# Designing a minibinder against a bacterial DUF427 domain-containing protein

Target sequence: MTSSGHRITIEPADGPVRVVRDGEPVARTDRALALRETGCRVRLYLPPEDVRTDLLVPSERHTYCPFKGTASYWSLPGRPDAVWAYPDPKPEVASIAGYFCFYDEDED

Starting binder: QKIDYKKILNKLFESENLKLILSKKGRQEIIDFFEKIDKEFGKEFGYNVLIQLIEQVYQRDFLSEEFLKNYIKAFFKKMYKAKYGKPPDEKFFQ

Co-folded model of the target and the binder:
């Protein structure tokens, strides 16, 4: 079956990833996944055990992606809905289940 | 009620989260596309596709206007198949 013109690949990130927001370390991991979509800049998905989840406040915001499933959102101090994850993603992207992705510091 | 796709899409095109600058022609093509979806498949479906699309565009940094347009088509095809059980007729994209 011919796939659509939109493709997703997921690979281990090329090195350690750190997330710092307003000078506060939020995450550090050697096990991030790099998710690439056709024509898009890469997004890094971080395993929840390497994220300071004590800083995350659950949001009621949910969005739907027909390729990935339903995203849930979390806020950081002073940064509403700055973090998302797919807790029950579609099979094609199952490896990011529950991994957190952060908007860039200047996006949120 | 008539949906003002131009007004909604202009908010997307001018959002700080969309780091891509779109030509006037590209903006109009996207507006026309959603107006066509609405006309051919109904406003409830057309609006739902648009609202869901906007949130997914904000998660992405598209490298060009052409990639954004291709993503929008792929997004629509996927939403259409989920609702109607089959892909849309390719003549729709002419």
């Amino acid at each position: 079956m011919t796939s659509s013109g939109h493709r997703i690949t997921i690979e281990p990130a090329d090195g350690p990833v750190r997330v710092v927001r307003d000078g506060e370390p939020v995450a550090r991991t050697d096990r991030a996944l790099a998710l690439r979509e056709t024509g898009c800049r890469v997004r890094l998905y971080l395993p929840p055990e390497d994220v300071r989840t004590d800083l995350l406040v659950p949001s009621e915001r949910h969005t739907y992606c027909p390729f990935k499933g339903t995203a849930s959102y979390w806020s950081l101090p002073g940064r509403p809905d700055a973090v998302w994850a797919y807790p029950d993603p579609k099979p094609e992207v199952a490896s990011i289940a529950g991994y957190f992705c952060f908007y860039d510091e200047d996006e949120d | 009620q008539k949906i003002d796709y131009k007004k909604i899409l202009n908010k997307l095109f001018e959002s700080e989260n969309l780091k891509l600058i779109l030509s006037k022609k590209g903006r109009q093509e996207i507006i026309d596309f959603f107006e066509k979806i609405d006309k051919e498949f109904g406003k409830e479906f057309g609006y739902n596709v648009l609202i869901q699309l906007i949130e997914q565009v904000y998660q992405r940094d598209f490298l060009s206007e052409e990639f954004l347009k291709n993503y929008i088509k792929a997004f629509f095809k996927k939403m259409y198949k989920a609702k109607y059980g089959k892909p849309p007729d390719e003549k729709f994209f002419q």

All structures and outcomes here are computed predictions, not laboratory measurements.

## Step 1: K19N/F62Y

Problem: The starting binder is the first baseline. What follows when its loop residues Lys19 and Phe62 become asparagine and tyrosine?

Solution: Predicted binding is weaker. The pair removes a positive charge and adds a hydroxyl, but neither binder can be placed reliably on the target, so contacts cannot explain the loss.

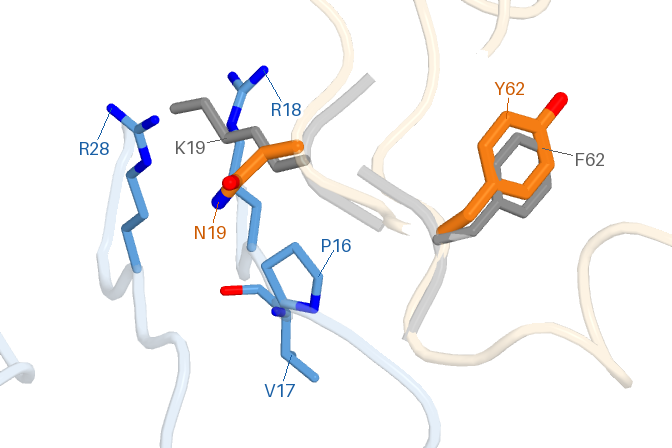
K19N/F62Y near target Pro16, Val17, Arg18 and Arg28, with the baseline overlaid on the variant's pose; old side chains are gray, new ones orange and target residues blue. The close-ups each come from a single predicted structure, whose polar contacts are dashed; the description keeps to bonds found in a majority of the models.

## Step 2: Q56R/Y58H/Q59A

Problem: In the binder's third helix, Gln56 becomes arginine, Tyr58 histidine and Gln59 alanine. How does this compare with the start?

Solution: It is a poorer predicted binder. Its position on the target remains uncertain, and the three effects cannot be separated. The starting sequence stays the baseline.

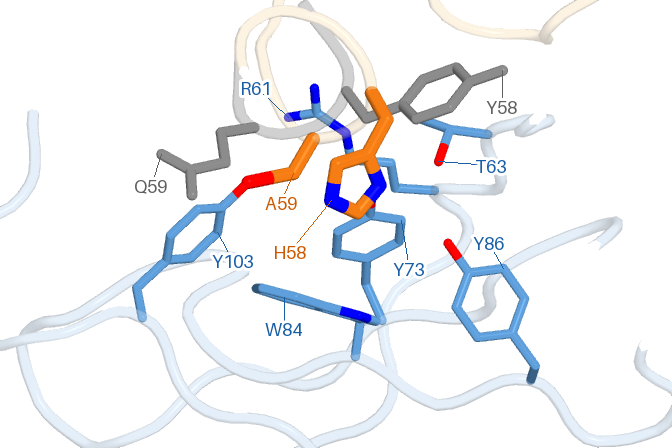
Q59A and Y58H near target Arg61, Tyr73, Trp84 and Tyr86, with the baseline overlaid on the variant's pose.

## Step 3: A82E

Problem: What does glutamate do in place of Ala82, in the binder's fourth helix?

Solution: It brings a large predicted gain, and the modelled complex becomes well defined. Glu82 rests against target Tyr64, hydrogen-bonds to it and forms a salt bridge with target Lys90. Alanine's methyl group can make neither polar interaction, so the long acidic side chain probably helps anchor the helix. A82E joins the baseline.

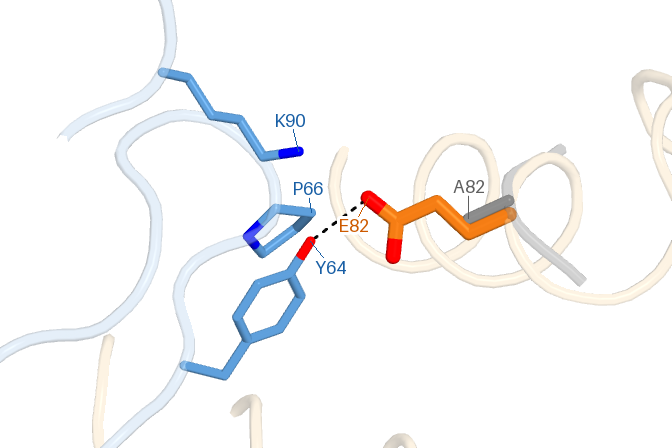
A82E beside target Tyr64, Pro66 and Lys90.

## Step 4: F67D

Problem: In the same helix, the binder's aromatic Phe67 becomes a small, charged aspartate. Which way does the prediction move?

Solution: Predicted binding is far weaker, so the baseline stands. Phe67 lies against target Thr38 and Gly39, whereas the variant has no dependable placement. The ring's packing may matter in this particular sequence context.

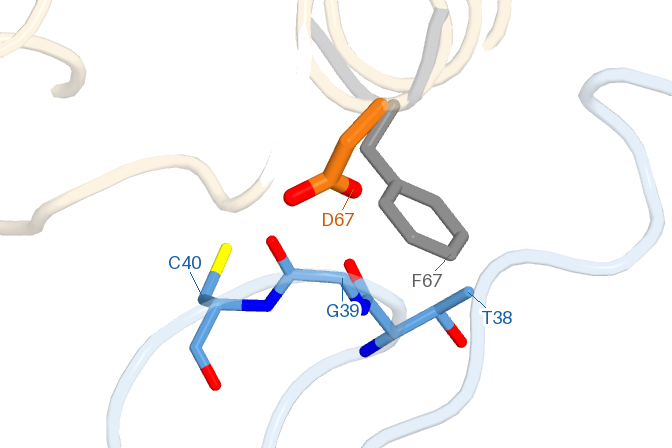
F67D overlaid on the baseline pose, near target Thr38, Gly39 and Cys40.

## Step 5: E55K/K78M

Problem: Suppose binder Glu55, in the third helix, becomes lysine, and Lys78, in the fourth, becomes methionine. What happens?

Solution: The result is a large predicted loss. In the baseline, Glu55 pairs with target Arg61 and touches target Thr63, while Lys78 lies along target Pro66 and Phe67. The variant's placement is unresolved. A lysine facing arginine would plausibly be repelled, though K78M may contribute too.

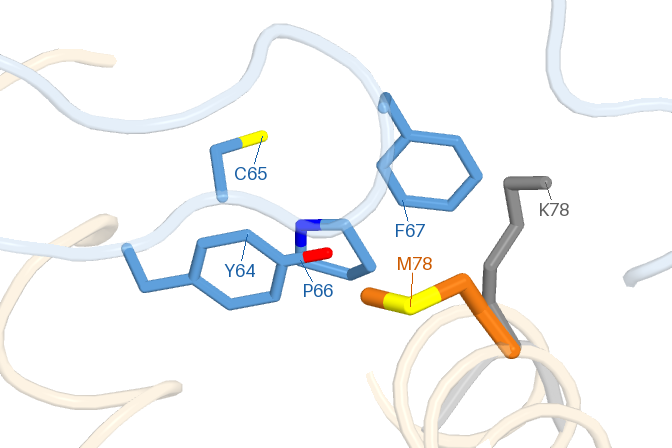
K78M overlaid on the baseline pose, near target Tyr64, Pro66 and Phe67.

## Step 6: R60L/L63D/E82D

Problem: In the loop between these binder helices, Arg60 becomes leucine and Leu63 aspartate, while helical Glu82 shortens to aspartate. What is the net effect?

Solution: The trio is predicted to diminish binding. Leu60 loses arginine's salt bridge to target Glu37. Asp63 keeps the backbone hydrogen bond to target Gly39 but leaves target Cys40, and Asp82 only grazes target Tyr64 and Lys90. Binder Gln56 also loses its hydrogen bonds to the target. Any of these could contribute.

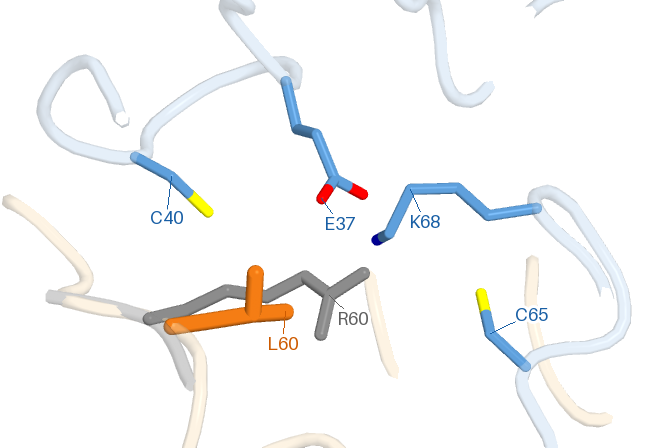
R60L among target Glu37, Cys40, Cys65 and Lys68.

## Step 7: L63M

Problem: What if the binder's loop residue Leu63 becomes a flexible methionine?

Solution: Predicted binding is essentially unchanged, and leucine stays. Met63 preserves the backbone hydrogen bond to target Gly39 and the packing against target Gly39 and Cys40, which may explain the tie. New contact with target Arg41 and a salt bridge from binder Lys19 to target Asp104 bring no net benefit; meanwhile, binder Phe67 leaves target Thr38.

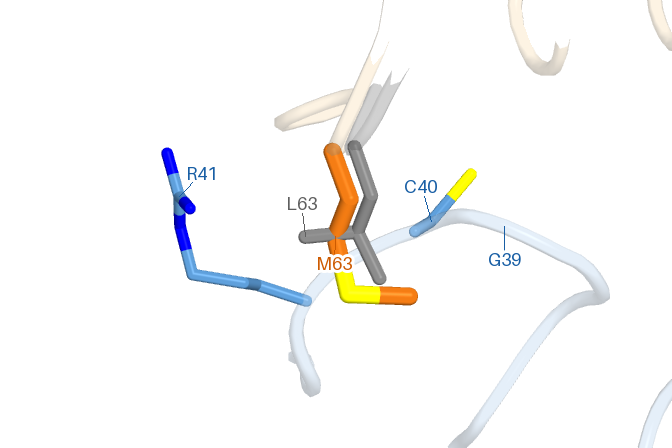
L63M beside target Gly39, Cys40 and Arg41.

## Step 8: Q56K

Problem: How does the binder fare with lysine replacing Gln56 in its third helix?

Solution: It is a much poorer predicted binder. Gln56 hydrogen-bonds to target Thr63 and Tyr86 and nestles against target Tyr64 and Cys65; with lysine, no reliable arrangement emerges. An amide both donates and accepts hydrogen bonds, so this site probably suits it better than a charged group that only donates.

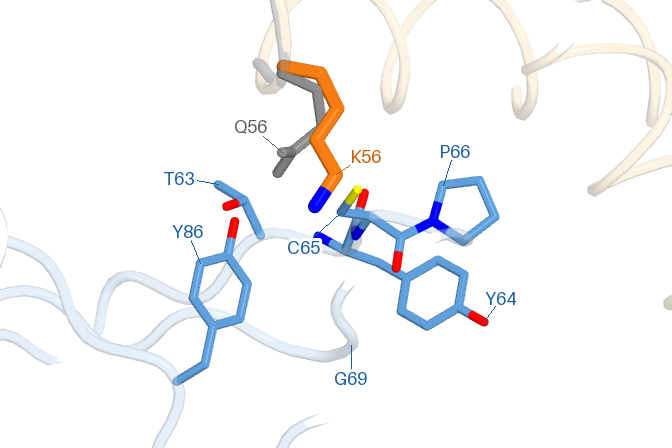
Q56K overlaid on the baseline pose, near target Thr63, Tyr64, Cys65 and Tyr86.

## Step 9: E55L/F67L/K77A

Problem: Across the binder's third and fourth helices, Glu55 and Phe67 become leucines and Lys77 becomes alanine. What do these nonpolar replacements do?

Solution: They cause a large predicted loss. Leu55 still touches target Thr63 but cannot form the salt bridge to target Arg61. Leu67 keeps contact with target Gly39 but not Thr38, and position 77 has no lasting target contact either way. The missing charge pair is a plausible cause, though it is not isolated.

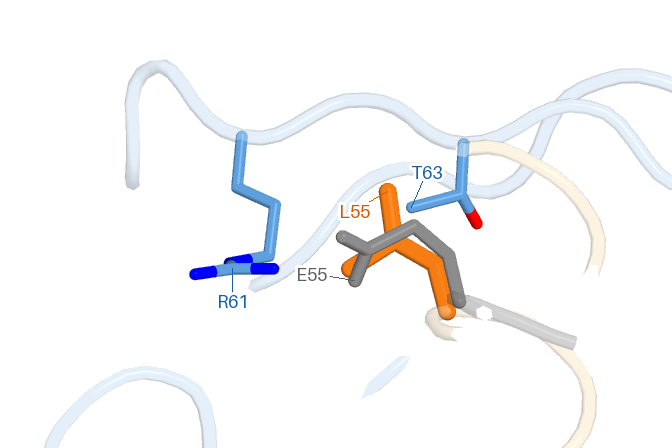
E55L beside target Arg61 and Thr63.

## Step 10: R60V/F62M/A74L

Problem: The binder's loop takes valine for Arg60 and methionine for Phe62, and its fourth helix takes leucine for Ala74. How does it respond?

Solution: Predicted binding is much weaker. Both loop positions still touch target Cys40, and Leu74, like alanine, merely brushes target His6 and Phe67. As in step 6, the salt bridge to target Glu37 disappears, as does binder Gln56's hydrogen bond to target Tyr86. This suggests a role for Arg60 without proving it.

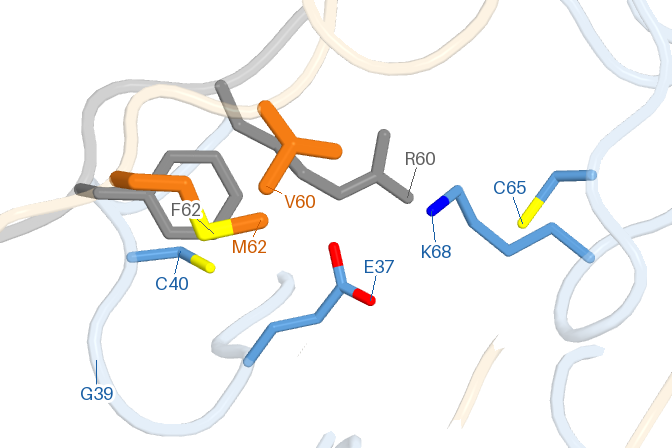
R60V and F62M near target Glu37, Gly39, Cys40 and Lys68.

## Step 11: Q59I

Problem: What comes of exchanging Gln59, in the binder's third helix, for branched, hydrophobic isoleucine?

Solution: The substitution is predicted to diminish binding sharply. Gln59 hydrogen-bonds to target Tyr73 and Tyr86, leans on target Trp84 and bonds through its backbone to target Arg43. The variant's position is uncertain, probably because isoleucine offers the tyrosine hydroxyls no polar partner.

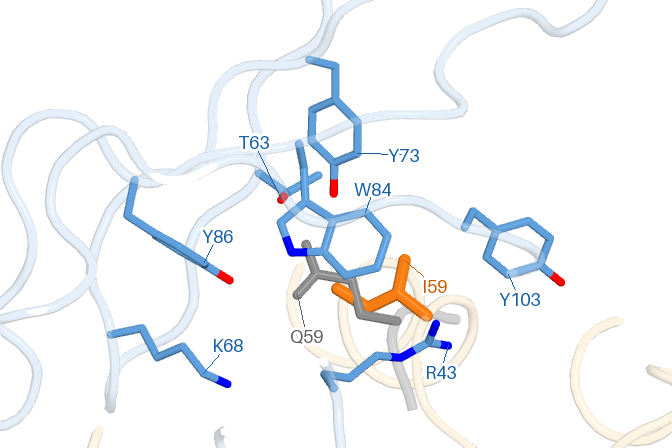
Q59I among target Arg43, Tyr73, Trp84 and Tyr86.

## Step 12: Q59D/R60E

Problem: Where the binder's third helix meets the loop, Gln59 becomes aspartate and Arg60 glutamate. What do adjacent acids do here?

Solution: They make a far poorer predicted binder, with no trustworthy placement. Glu60 would put a negative charge near target Glu37, and the shorter Asp59 might not reach the target tyrosines. Both explanations are inferred from the baseline, which still carries only A82E.

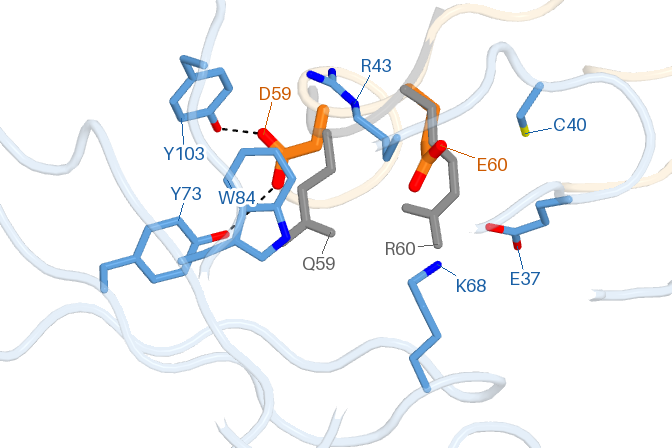
Q59D/R60E near target Glu37, Arg43, Lys68 and Tyr73.

## Step 13: E55D/D61W

Problem: Binder Glu55, in the third helix, shortens to aspartate, and loop residue Asp61 grows to tryptophan. What is the outcome?

Solution: Predicted binding is stronger, and both substitutions enter the baseline. Asp55 retains the salt bridge to target Arg61. Trp61 gives up a salt bridge to target Arg41 but keeps the packing and backbone hydrogen bond there. Binder Gln56 also takes over from Gln52 in bonding to target Tyr64's backbone. A broad aromatic ring may suit arginine's flat charged group, but the gain belongs to the pair.

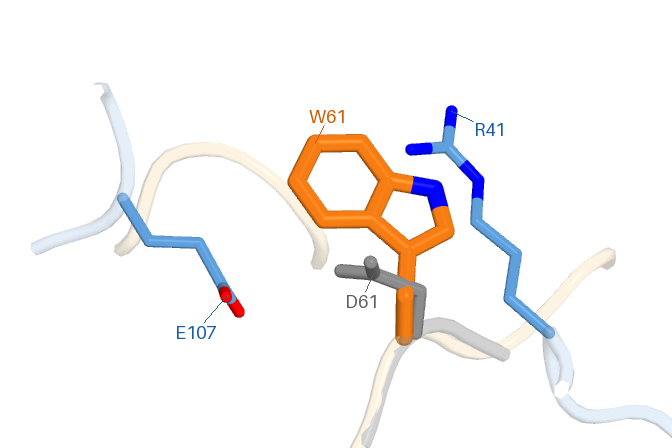
D61W near target Arg41 and Glu107.

## Step 14: F75L

Problem: How does the new baseline respond when Phe75, in its fourth helix, becomes leucine?

Solution: There is a large predicted loss. Phe75 sits against target Pro66, and the variant cannot be positioned with confidence. The smaller side chain may fit less well among its present neighbours, though the contacts do not establish why.

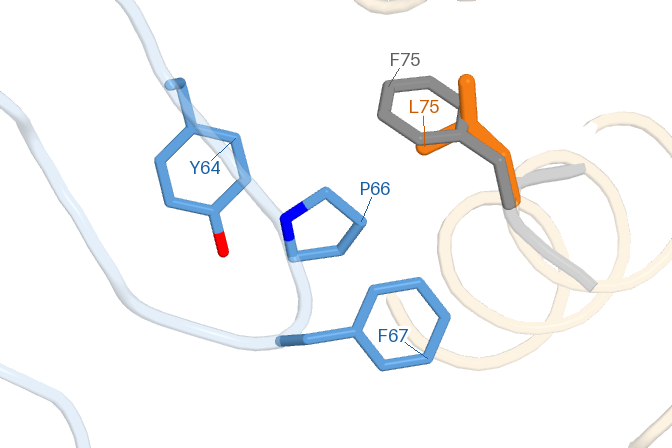
F75L overlaid on the baseline pose, near target Tyr64, Pro66 and Phe67.

## Step 15: W61D/F75L

Problem: What if F75L comes with a return of binder Trp61 to aspartate?

Solution: Predicted binding is again far weaker than the baseline's. Leu75 does touch target Pro66, and Asp61 keeps the backbone bond to target Arg41. Binder Tyr58 gains contacts, but Asp55 loses its salt bridge to target Arg61, and packing on target Tyr64 thins. Since F75L alone is costly, W61D's share is unclear.

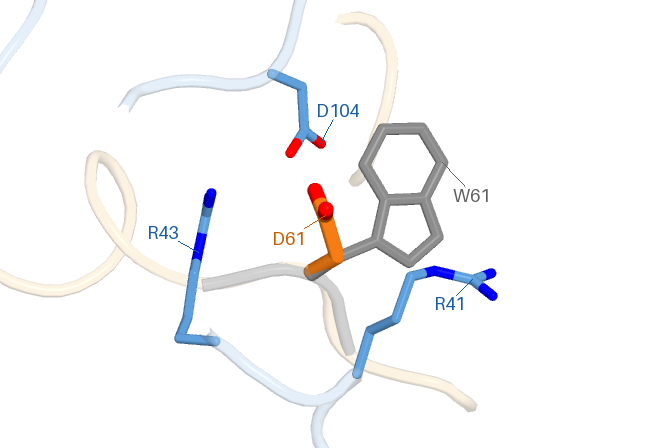
W61D near target Arg41, Arg43 and Asp104.

## Step 16: E82A

Problem: With Asp55 and Trp61 in place, what follows from returning binder Glu82 to alanine?

Solution: This is a poorer predicted binder, so Glu82 stays. Ala82 makes no persistent target contact, giving up the hydrogen bond to target Tyr64 and the salt bridge to target Lys90. That supports the anchoring role inferred in step 3.

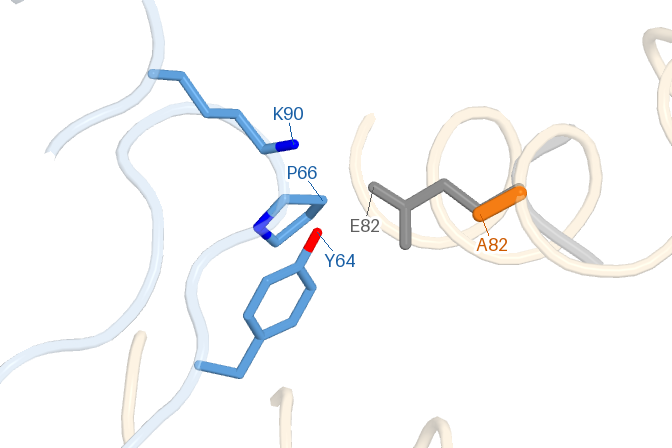
E82A beside target Tyr64, Pro66 and Lys90.

## Step 17: L63F

Problem: What does phenylalanine do in place of the binder's loop residue Leu63?

Solution: It is predicted to diminish binding greatly. Phe63 loses the backbone bond to target Gly39 and the packing on target Gly39 and Cys40, while binder Arg60 stops packing against target Glu37. Since methionine is tolerated, the rigid, bulky ring probably fits poorly where a flexible chain can settle.

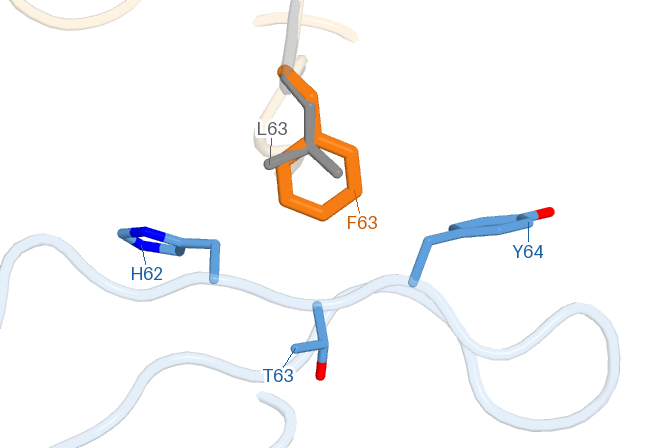
L63F near target His62, Thr63 and Tyr64, with the baseline overlaid on the variant's pose.

## Step 18: Q52V/F67D/F75L

Problem: Gln52 becomes valine in the binder's third helix, together with F67D and F75L in the fourth. How does the combination fare?

Solution: It is predicted to boost binding and becomes the baseline, although F67D and F75L each bring large losses alone. Val52 only skims target Tyr64 and Pro66, Asp67 touches target Gly39, and Leu75 meets target Pro66. Elsewhere, binder Tyr58 gains packing on target Arg61 and Tyr73 and a hydrogen bond to target Asp81's backbone, while some packing on target Tyr64 and Phe67 disappears. The binder may settle differently, but the contacts do not fully explain the gain, and no single substitution earns the credit.

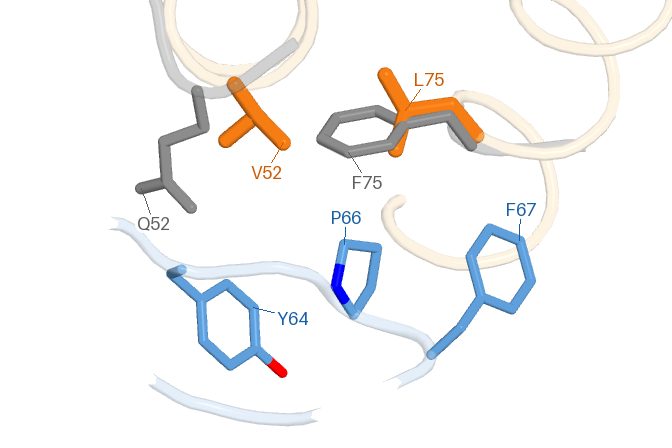
F75L and Q52V near target Tyr64, Pro66 and Phe67.

## The resulting design

The best design of the series carries Q52V/E55D/D61W/F67D/F75L/A82E. Its predicted binding is far stronger than the start's, and its interface is modelled with confidence.

Final sequence: QKIDYKKILNKLFESENLKLILSKKGRQEIIDFFEKIDKEFGKEFGYNVLIVLIDQVYQRWFLSEEDLKNYIKALFKKMYKEKYGKPPDEKFFQ

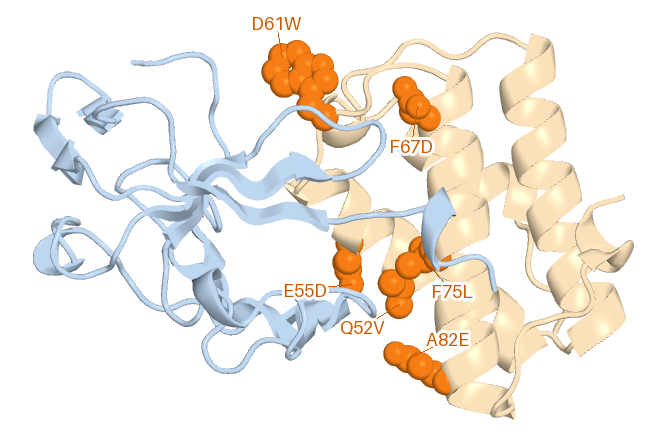
The whole final complex, with the target pale blue, the binder pale orange and side chains that differ from the start as orange spheres.

## What this target wants from a binder

In the binder's third helix, the predictions favor matched polar groups: an acid at 55 facing target Arg61, and glutamines at 56 and 59, which hydrogen-bond to the target's backbone and tyrosines respectively. Binder Tyr58 adds aromatic packing against target Tyr73, Trp84 and Tyr103. Lysine at 56 and isoleucine at 59 are strongly disfavored.

In the following loop, the favored designs bond backbone to backbone, from binder positions 61 and 63 to target Arg41 and Gly39. They keep Arg60 opposite target Glu37, carry Trp61 together with Asp55, and accept leucine or methionine at 63, but not phenylalanine. Every variant that removes Arg60 or the acid at 55 fares worse, though always alongside other substitutions.

In the fourth helix, the clearest preference is glutamate at 82, long enough to reach target Tyr64 and Lys90, while binder positions 75, 78 and 79 supply nonpolar surface around target Pro66. The predictions disfavor F67D or F75L alone but accept them together with Q52V, so those positions are best judged in combination.